# Substitutions in an antibody Fv against a DUF4258 domain-containing protein

The surface covered by this antibody Fv comprised an acidic loop, strands bearing hydrophobic and basic side chains, and a helix presenting a lysine. It belonged to a DUF4258 domain-containing protein from Actinomycetes. All structures and binding outcomes came from computational prediction, not measurement.

Target sequence: MCRTLVAGVEWTRSADKHGVPREDALYAMMHADVSSEIDGEPGEQTIVYVGHPHGQTERYLEVIAAHRPPRTIVIFHVMPLTGQFRYLLHEGEAQ

Starting Fv: VH: QVQLVQSGAEVKKPGASVKVSCKAFGYTFTDRPIHWVRQAPGQGLEWVGWINPGNGKANYAQKFQGRVTMTRDTSISTAYMELSRLRSDDTAVYYCARGESPPYNLRIWGQGTMVTVSS VL: DIQMTQSPSSVSASVGDRVTIACRASESVIELLNWYQQRPGKAPQLLIYAADTLQSGVPSRFSGSGSGTDFTLTINSLQPEDFATYYCQQALFYPRTFGGGTKLEIK

Co-folded model of the target and the binder:
């Protein structure tokens, strides 16, 4: 029996607490309109992604993930876009 | 079991340097950062800096920039914090702590090393 | 640097009381806010991470709440072992910064 697995993606309790389906968070991260690195810890790269939960909406999510070499991704914050990260959409548009 | 064990108490004169060690047990030393936090007698906690044991890169709070050096020896799973040009107000307990996987926190702490700076 | 302001700086309470400790960040730290307990002469111990998640082994009488800039630690039905100093700490920005502490004393 073959199951589809999202290899290397780990989810913390904090990623689930705002009720965003994991598939929506993955879509927003994988198809992000913009992203930016934020302060994380040494040995990993921590990125905030701003993207839509699917292709048929104007709504945005913010998704924060820590990328650990070689291929581990830890998603630890997911929720509807807040004012704190909305500025990223303006930076992306200016490019 | 995961544990951090620190070197013993130190008494120093103003102007000297001190080097505190922090030996890791029970996990792969290079997998997690080591933070250093100090606490002056009767005072709160103050973050000094951290080191990536994998590559040896360190980051310091601005207050300590130029006086602190954090290093490690991966062959003995040991992190070090050296503070130079000591002043009496550097008297504190110095803790090492392991940085945890996101969401970031400090779960594992060493027992602390008292550094006393007096003339 | 992000300033973390705790209030009150101390509180006297009796066993069985409910105590609330506040922590305010000078800028939003989203939900990356930790709470530590420190007993005299001991290293700090993690109580709560990510604002509201209890560390394994922490009694359910402890709870955390908040996001953005305003956070609260609540202790329901205080026990003798809860008389300690409590620190908040933000984990979004460098340097990591701690609140000034709240000393919880027995009345």
């Amino acid at each position: 029996m073959c199951r589809t697995l999202v290899a290397g993606v780990e989810w913390t309790r904090s990623a689930d607490k705002h009720g965003v389906p994991r598939e929506d968070a993955l879509y927003a991260m994988m198809h992000a309109d913009v992203s930016s690195e934020i302060d994380g810890e040494p040995g990993e790269q921590t990125i905030v992604y701003v993207g839509h939960p699917h292709g048929q909406t104007e709504r945005y999510l913010e998704v924060i993930a820590a990328h650990r070499p070689p291929r581990t991704i830890v998603i630890f914050h997911v929720m509807p876009l807040t004012g704190q990260f909305r500025y990223l959409l303006h930076e992306g548009e200016a490019q | 079991q995961v544990q951090l064990v620190q070197s013993g108490a130190e008494v120093k004169k103003p102007g000297a340097s001190v080097k505190v060690s922090c030996k890791a047990f029970g996990y792969t030393f290079t997998d997690r950062p080591i933070h250093w936090v100090r606490q002056a007698p009767g005072q709160g906690l103050e973050w000094v800096g951290w080191i990536n044991p994998g590559n040896g890169k360190a980051n310091y709070a601005q207050k300590f920039q130029g006086r602190v050096t954090m290093t490690r020896d991966t062959s003995i799973s040991t992190a070090y914090m050296e503070l130079s040009r000591l002043r009496s107000d550097d008297t504190a307990v110095y803790y090492c702590a392991r940085g945890e996987s996101p969401p970031y926190n400090l779960r594992i702490w060493g027992q602390g090393t008292m550094v006393t700076v007096s003339s | 640097d992000i300033q973390m302001t705790q209030s009150p700086s101390s509180v006297s309470a009796s066993v069985g009381d409910r105590v609330t400790i506040a922590c305010r960040a000078s800028e939003s730290v989203i939900e990356l806010l930790n709470w530590y307990q420190q007993r005299p002469g001991k290293a700090p111990q993690l109580l709560i991470y990510a604002a509201d998640t209890l560390q394994s082994g922490v009694p359910s009488r402890f709870s955390g709440s908040g996001s953005g800039t305003d956070f609260t630690l609540t202790i329901n039905s205080l026990q003798p072992e809860d008389f300690a100093t409590y620190y908040c700490q933000q984990a979004l920005f460098y340097p990591r910064t701690f609140g000034g502490g709240t000393k919880l004393e027995i009345k």

Antibody residues are marked HC (heavy chain) or LC (light chain), and unmarked residues are the target's. Numbering is sequential along each chain and follows no antibody scheme. Each variant was built on, and compared with, the best design so far, called the template.

## HC p.Pro33Ala

In CDR-H1, HC p.Pro33Ala was predicted to boost binding greatly. The proline had rested against target Glu41 and Pro42, whereas alanine touched only Pro42. LC Tyr94 gained a hydrogen bond to Glu41, while HC Trp50 lost contact with Gly40 and Glu41, and LC Arg96 lost its bond to the Gly40 backbone. The smaller residue may have let the acidic loop settle more favorably. This variant became the template.

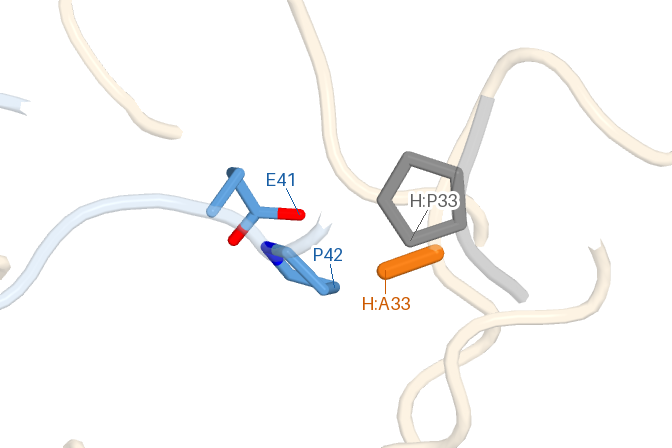
HC p.Pro33Ala, with the old side chain in gray, the new one in orange, and target Glu41 and Pro42 in blue. Each close-up shows one of several predicted models, with close polar atoms joined by dashes; the text goes by what most predictions agree on, which may be fewer bonds.

## HC p.Pro102Leu

The CDR-H3 substitution HC p.Pro102Leu was predicted to diminish binding sharply. Proline had lain against Phe76 on a target strand. The variant could not be placed reliably, so its contacts were unknown, but the compact ring may have both shaped the loop and fitted the aromatic surface.

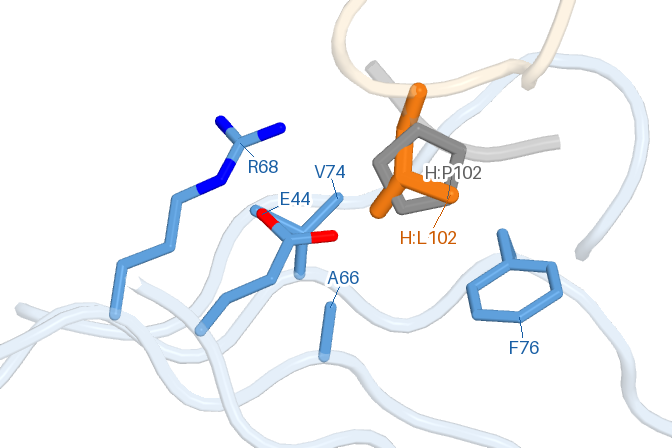
HC p.Pro102Leu beside target Ala66, Arg68, Val74 and Phe76.

## HC p.Trp50Met/p.Gly99Tyr

Together, HC p.Trp50Met/p.Gly99Tyr were predicted to diminish binding. Methionine preserved the tryptophan's contact with Pro42. Tyrosine, replacing a glycine that only grazed Glu41, packed against that residue and hydrogen-bonded to Glu44. These added contacts did not explain the decline, and neither substitution was tested alone.

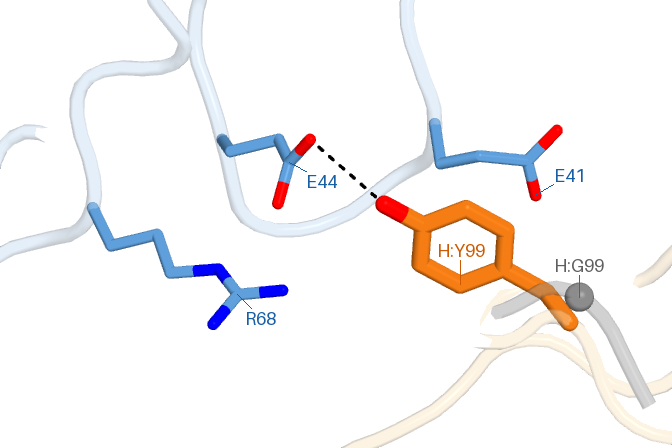
HC p.Gly99Tyr with target Glu41, Glu44 and Arg68.

## HC p.Ala33Asn/p.Ser101Gln

Predicted binding was diminished by HC p.Ala33Asn/p.Ser101Gln. Asparagine still touched Pro42 and added hydrogen bonds to its backbone and to Glu41. Glutamine lay against Arg68 without the hydrogen bond that serine had made. Either that loss or renewed bulk at HC position 33 could have outweighed the new bonds.

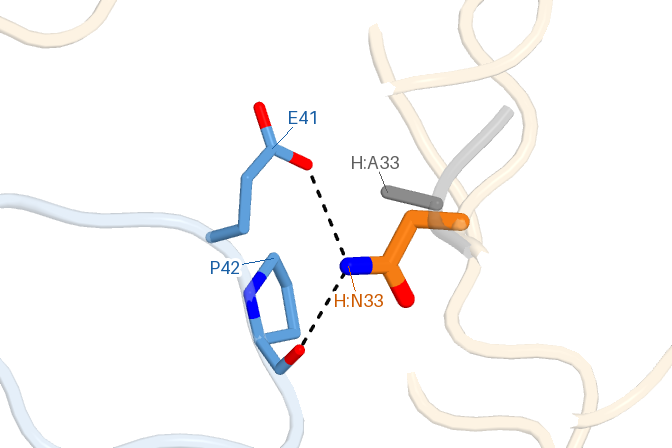
HC p.Ala33Asn next to target Glu41 and Pro42.

## HC p.Pro102Ile

HC p.Pro102Ile was predicted to diminish binding severely. The proline's packing against Phe76 gave way to a model too uncertain to interpret. Isoleucine, like leucine, is hydrophobic but larger than proline and does not tether the backbone, suggesting that hydrophobicity alone was insufficient here.

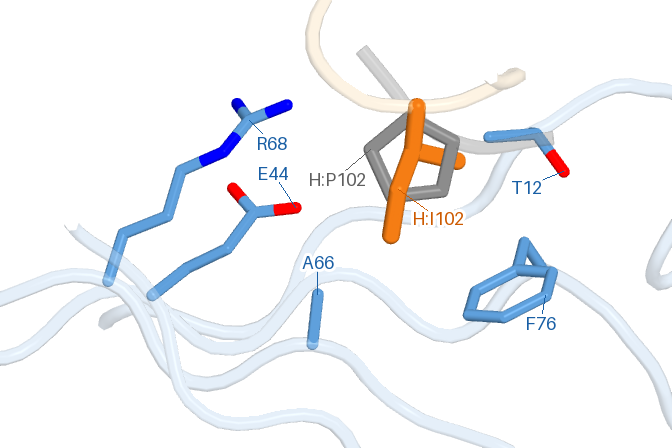
HC p.Pro102Ile among target Thr12, Ala66, Arg68 and Phe76.

## HC p.Asn52Pro

In CDR-H2, HC p.Asn52Pro greatly diminished predicted binding. Asparagine had contacted target Pro42, and no dependable arrangement emerged for the variant. Proline removes a backbone hydrogen-bond donor and, placed directly before HC Pro53, may have distorted the loop.

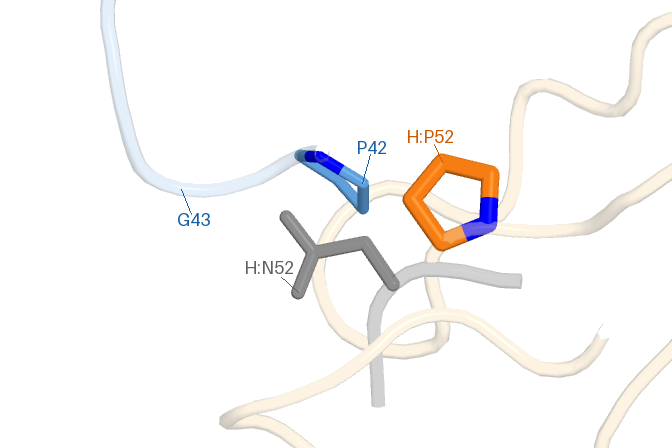
HC p.Asn52Pro with target Pro42 and Gly43.

## LC p.Ile30Leu

The CDR-L1 substitution LC p.Ile30Leu was predicted to diminish binding greatly. Leucine retained the isoleucine's contacts with His77 and Phe85 but not Gln84, with which LC Ser28 now formed hydrogen bonds in place of packing. The adjacent LC Glu31 lost its salt bridge to Lys17. Merely moving a side-chain branch may therefore have shifted the loop enough to break a neighboring charge pair.

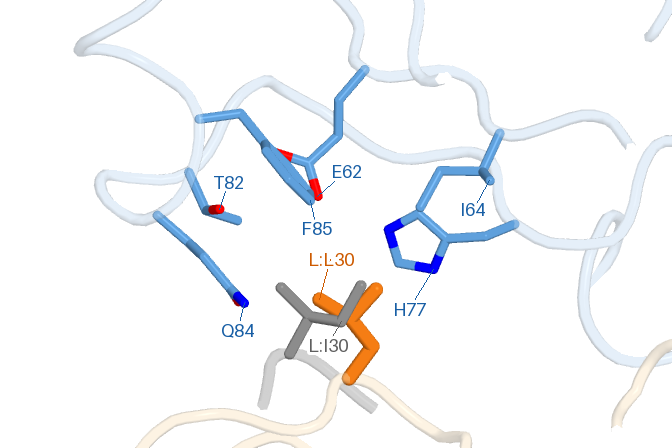
LC p.Ile30Leu near target Ile64, His77, Gln84 and Phe85.

## HC p.Pro102Trp/LC p.Asp52Gln

The combination HC p.Pro102Trp/LC p.Asp52Gln was predicted to diminish binding steeply. In the template, the proline had met Phe76 and the aspartate had formed a salt bridge with Lys17; the variant yielded no trustworthy complex. Earlier results suggested that losing the proline could suffice, so the cost of removing the charge remained unknown.

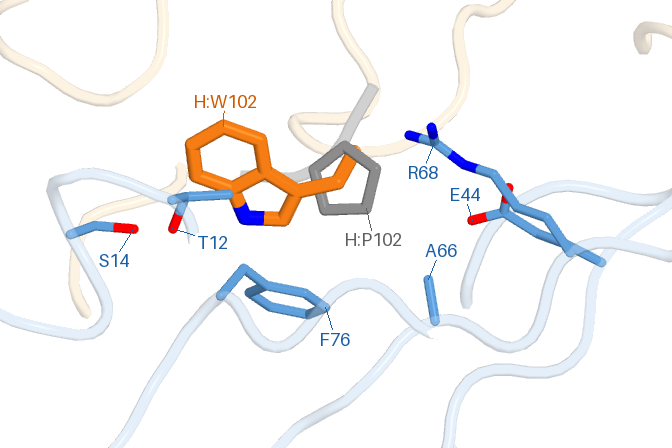
HC p.Pro102Trp with target Thr12, Ser14, Arg68 and Phe76.

## HC p.Gly99Arg/p.Ser101Gly

HC p.Gly99Arg/p.Ser101Gly was predicted to diminish binding. Arginine leaned on Glu41 without forming a salt bridge, and the new glycine bonded to Arg68 through its backbone. HC Pro102 reached Ala66, but HC Tyr104 left Phe76 and LC Ser28 left Gln84. Crowding at HC position 99 or a more flexible CDR-H3 might have been responsible.

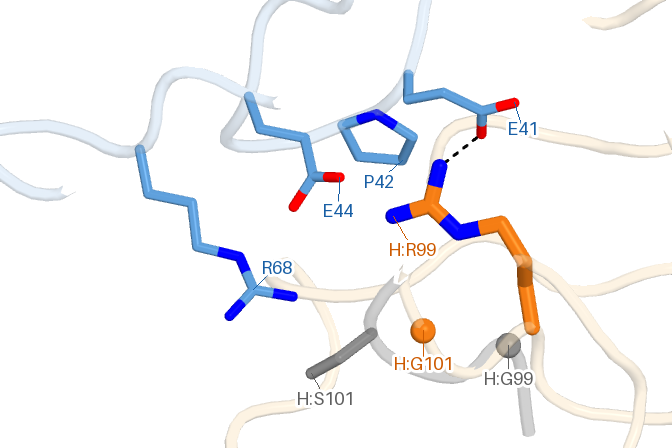
HC p.Gly99Arg/p.Ser101Gly beside target Glu41, Pro42, Glu44 and Arg68.

## HC p.Tyr104Leu

HC p.Tyr104Leu left predicted binding about the same. Leucine kept the tyrosine's packing with Gly40 and Phe76, but gave up contact with Glu41 and hydrogen bonds to Glu44 and Thr46. HC Pro103 also parted from Thr12. HC Ser101 may have compensated, as it now touched Glu41, bonded to Glu44 and added a backbone bond to Arg68. The template kept its tyrosine.

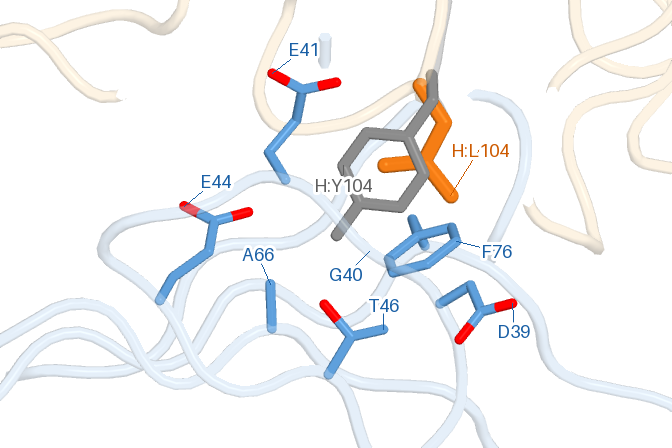
HC p.Tyr104Leu with target Gly40, Glu41, Glu44, Thr46 and Phe76.

## LC p.Phe93Lys

In CDR-L3, LC p.Phe93Lys was predicted to boost binding. Phenylalanine had only brushed Asp39 and Gln84, and lysine made similarly marginal contact with Asp39. Nearby, however, LC Leu92 gained packing with Ile38 and a backbone-to-backbone hydrogen bond with Asp39, while LC Ile30 exchanged Gln84 for Ile64. The benefit may have come from this repositioning, or from placing positive charge near the acidic loop, although no salt bridge formed. The substitution was carried forward.

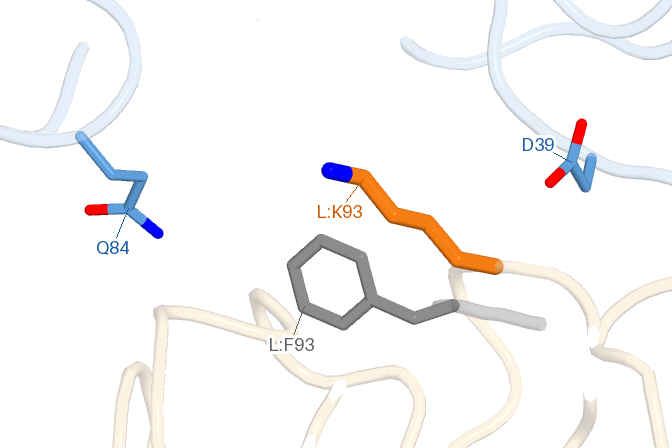
LC p.Phe93Lys near target Asp39 and Gln84.

## LC p.Leu92Phe

Predicted binding was essentially unchanged by LC p.Leu92Phe. Phenylalanine maintained contact with Ile38 and extended to Phe85, but lost the backbone bond with Asp39. LC Arg96 also lost a bond to the Asp39 backbone, and packing lapsed between LC Ile30 and Ile64 and between HC Tyr104 and Phe76. Gains and losses apparently balanced, and the template was retained.

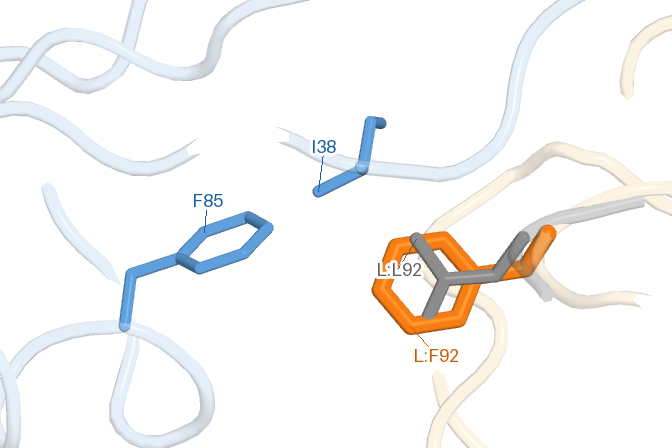
LC p.Leu92Phe beside target Ile38 and Phe85.

## LC p.Glu31Leu

LC p.Glu31Leu was predicted to diminish binding sharply. Glutamate had formed a salt bridge with Lys17 and a hydrogen bond with His18, besides touching His77. Leucine kept only the His77 contact, and HC Pro103 and HC Tyr104 both drew away from Phe76. A nonpolar side chain seemed unable to replace a carboxylate at this basic, polar patch.

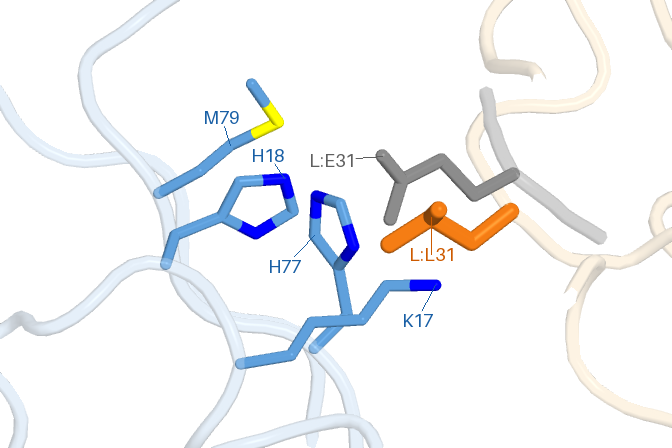
LC p.Glu31Leu with target Lys17, His18, His77 and Met79.

## HC p.Trp50Gln/p.Tyr104Lys

The pair HC p.Trp50Gln/p.Tyr104Lys greatly diminished predicted binding. Glutamine still met Pro42, but lysine replaced none of the tyrosine's contacts with a stable one, despite the nearby glutamates. HC Ser101 and HC Asn105 gained bonds to Glu44 and Glu41, respectively, while LC Leu92 lost Ile38 and Asp39 and LC Ile30 lost Ile64. Removing aromatic bulk may have loosened the interface, though the substitutions' effects could not be separated.

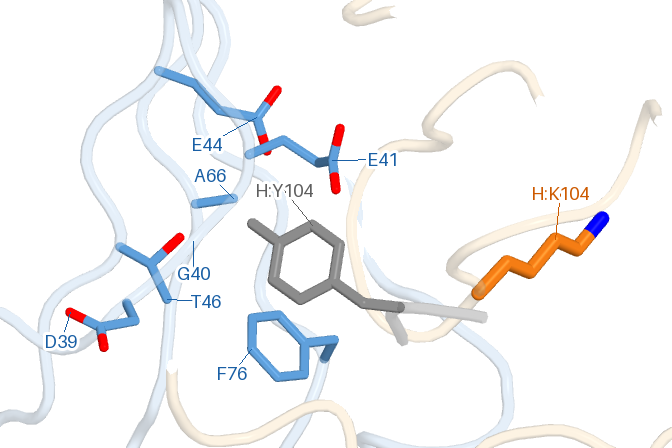
HC p.Tyr104Lys among target Asp39, Glu41, Glu44, Thr46 and Phe76.

## HC p.Pro103Ile/p.Tyr104His

HC p.Pro103Ile/p.Tyr104His was predicted to diminish binding. Isoleucine reproduced the proline's contacts with Thr12 and Phe76, whereas histidine kept only Gly40 of the tyrosine's partners. HC Ser101 picked up Glu41 and Glu44, but LC Leu32 lost Phe76. Thinner coverage of Phe76 was a plausible cause, to which either substitution could have contributed.

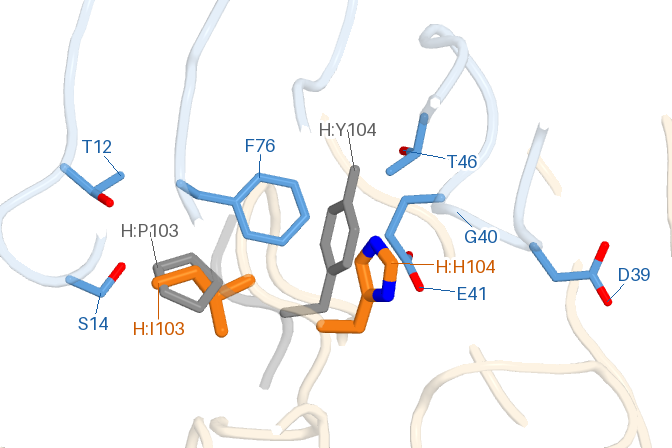
HC p.Pro103Ile/p.Tyr104His with target Thr12, Gly40, Thr46 and Phe76.

## HC p.Tyr104Leu on the LC Lys93 template

Repeated on the template carrying LC Lys93, HC p.Tyr104Leu was predicted to diminish binding. Leucine again kept Gly40 and Phe76 while forfeiting the bonds to Glu44 and Thr46, and HC Ser101 made the same new contacts. This time HC Pro103 lost Phe76 instead of Thr12. That difference may have mattered, and the contrast with the earlier neutral result suggested that tolerance of leucine depended on the rest of the Fv.

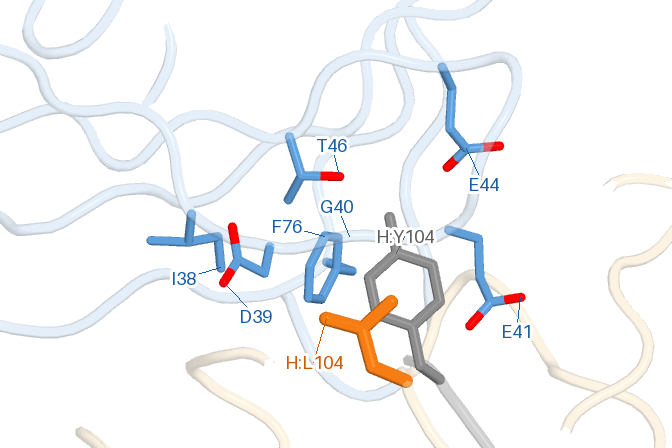
HC p.Tyr104Leu near target Ile38, Gly40, Glu44, Thr46 and Phe76.

## HC p.Asn52Tyr/LC p.Leu92Phe

The combination HC p.Asn52Tyr/LC p.Leu92Phe was predicted to boost binding. Tyrosine extended the asparagine's contact with Pro42 to include Gly43. Phenylalanine again spanned Ile38 and Phe85 without the backbone bond to Asp39. LC Ile30 moved from Ile64 back to Gln84, and LC Glu31 lost His77. Because the LC substitution alone had been neutral on this template, the tyrosine probably supplied the gain, by itself or in concert with the phenylalanine. Both were retained.

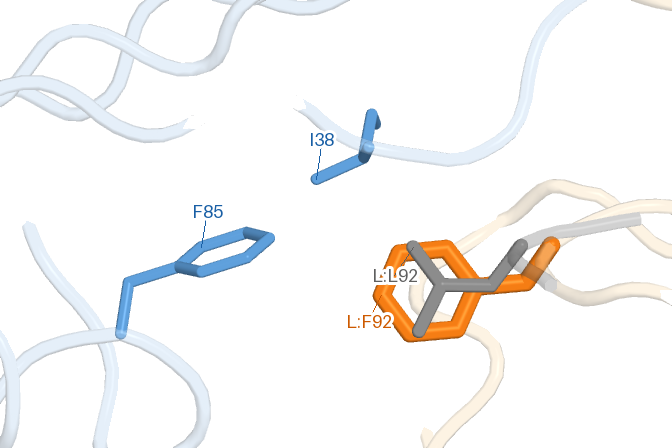
LC p.Leu92Phe with target Ile38 and Phe85.

## HC p.Pro33Ala/p.Asn52Tyr with LC p.Leu92Phe/p.Phe93Lys

The best design overall combined these four substitutions, which together were predicted to boost binding greatly over the starting Fv. Its interface was modelled with confidence.

Final Fv: VH: QVQLVQSGAEVKKPGASVKVSCKAFGYTFTDRAIHWVRQAPGQGLEWVGWIYPGNGKANYAQKFQGRVTMTRDTSISTAYMELSRLRSDDTAVYYCARGESPPYNLRIWGQGTMVTVSS VL: DIQMTQSPSSVSASVGDRVTIACRASESVIELLNWYQQRPGKAPQLLIYAADTLQSGVPSRFSGSGSGTDFTLTINSLQPEDFATYYCQQAFKYPRTFGGGTKLEIK

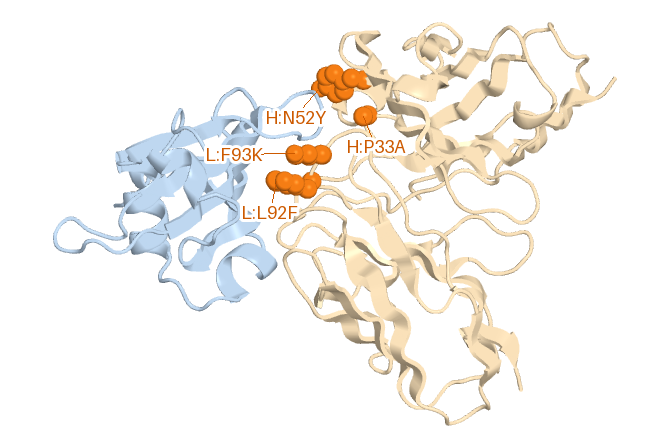
The whole final complex, with the target in pale blue, the Fv in pale orange and side chains that differ from the start as orange spheres.

## What the predictions favored

Along the target's acidic loop, from Ile38 to Glu44, the predictions favored a small residue at HC position 33, with HC Trp50 and HC Tyr52 providing aromatic surfaces against Pro42. Hydrogen bonds to the loop's glutamates came from HC His35, HC Tyr104 and LC Tyr94. Lysine was preferred to phenylalanine at the peripheral LC position 93, while either leucine or phenylalanine at LC position 92 covered Ile38.

On the strands and adjoining surface, they favored HC Pro102 against Phe76, accompanied by hydrophobic LC Leu32, and a small hydrogen-bonding residue, HC Ser101, beside Arg68. Isoleucine at LC position 30 suited the His77 and Phe85 patch. At Lys17 and His18 they favored acidic LC Glu31, with LC Asp52 also pairing with the lysine.

The changes to avoid, by these predictions, were larger hydrophobic residues at HC position 102, proline at HC position 52, and leucine at LC position 30 or 31. Replacing HC Tyr104 was neutral at best. Variants that enlarged HC Gly99 or replaced HC Trp50 or HC Ser101 also fared worse, although those substitutions were tested only in pairs.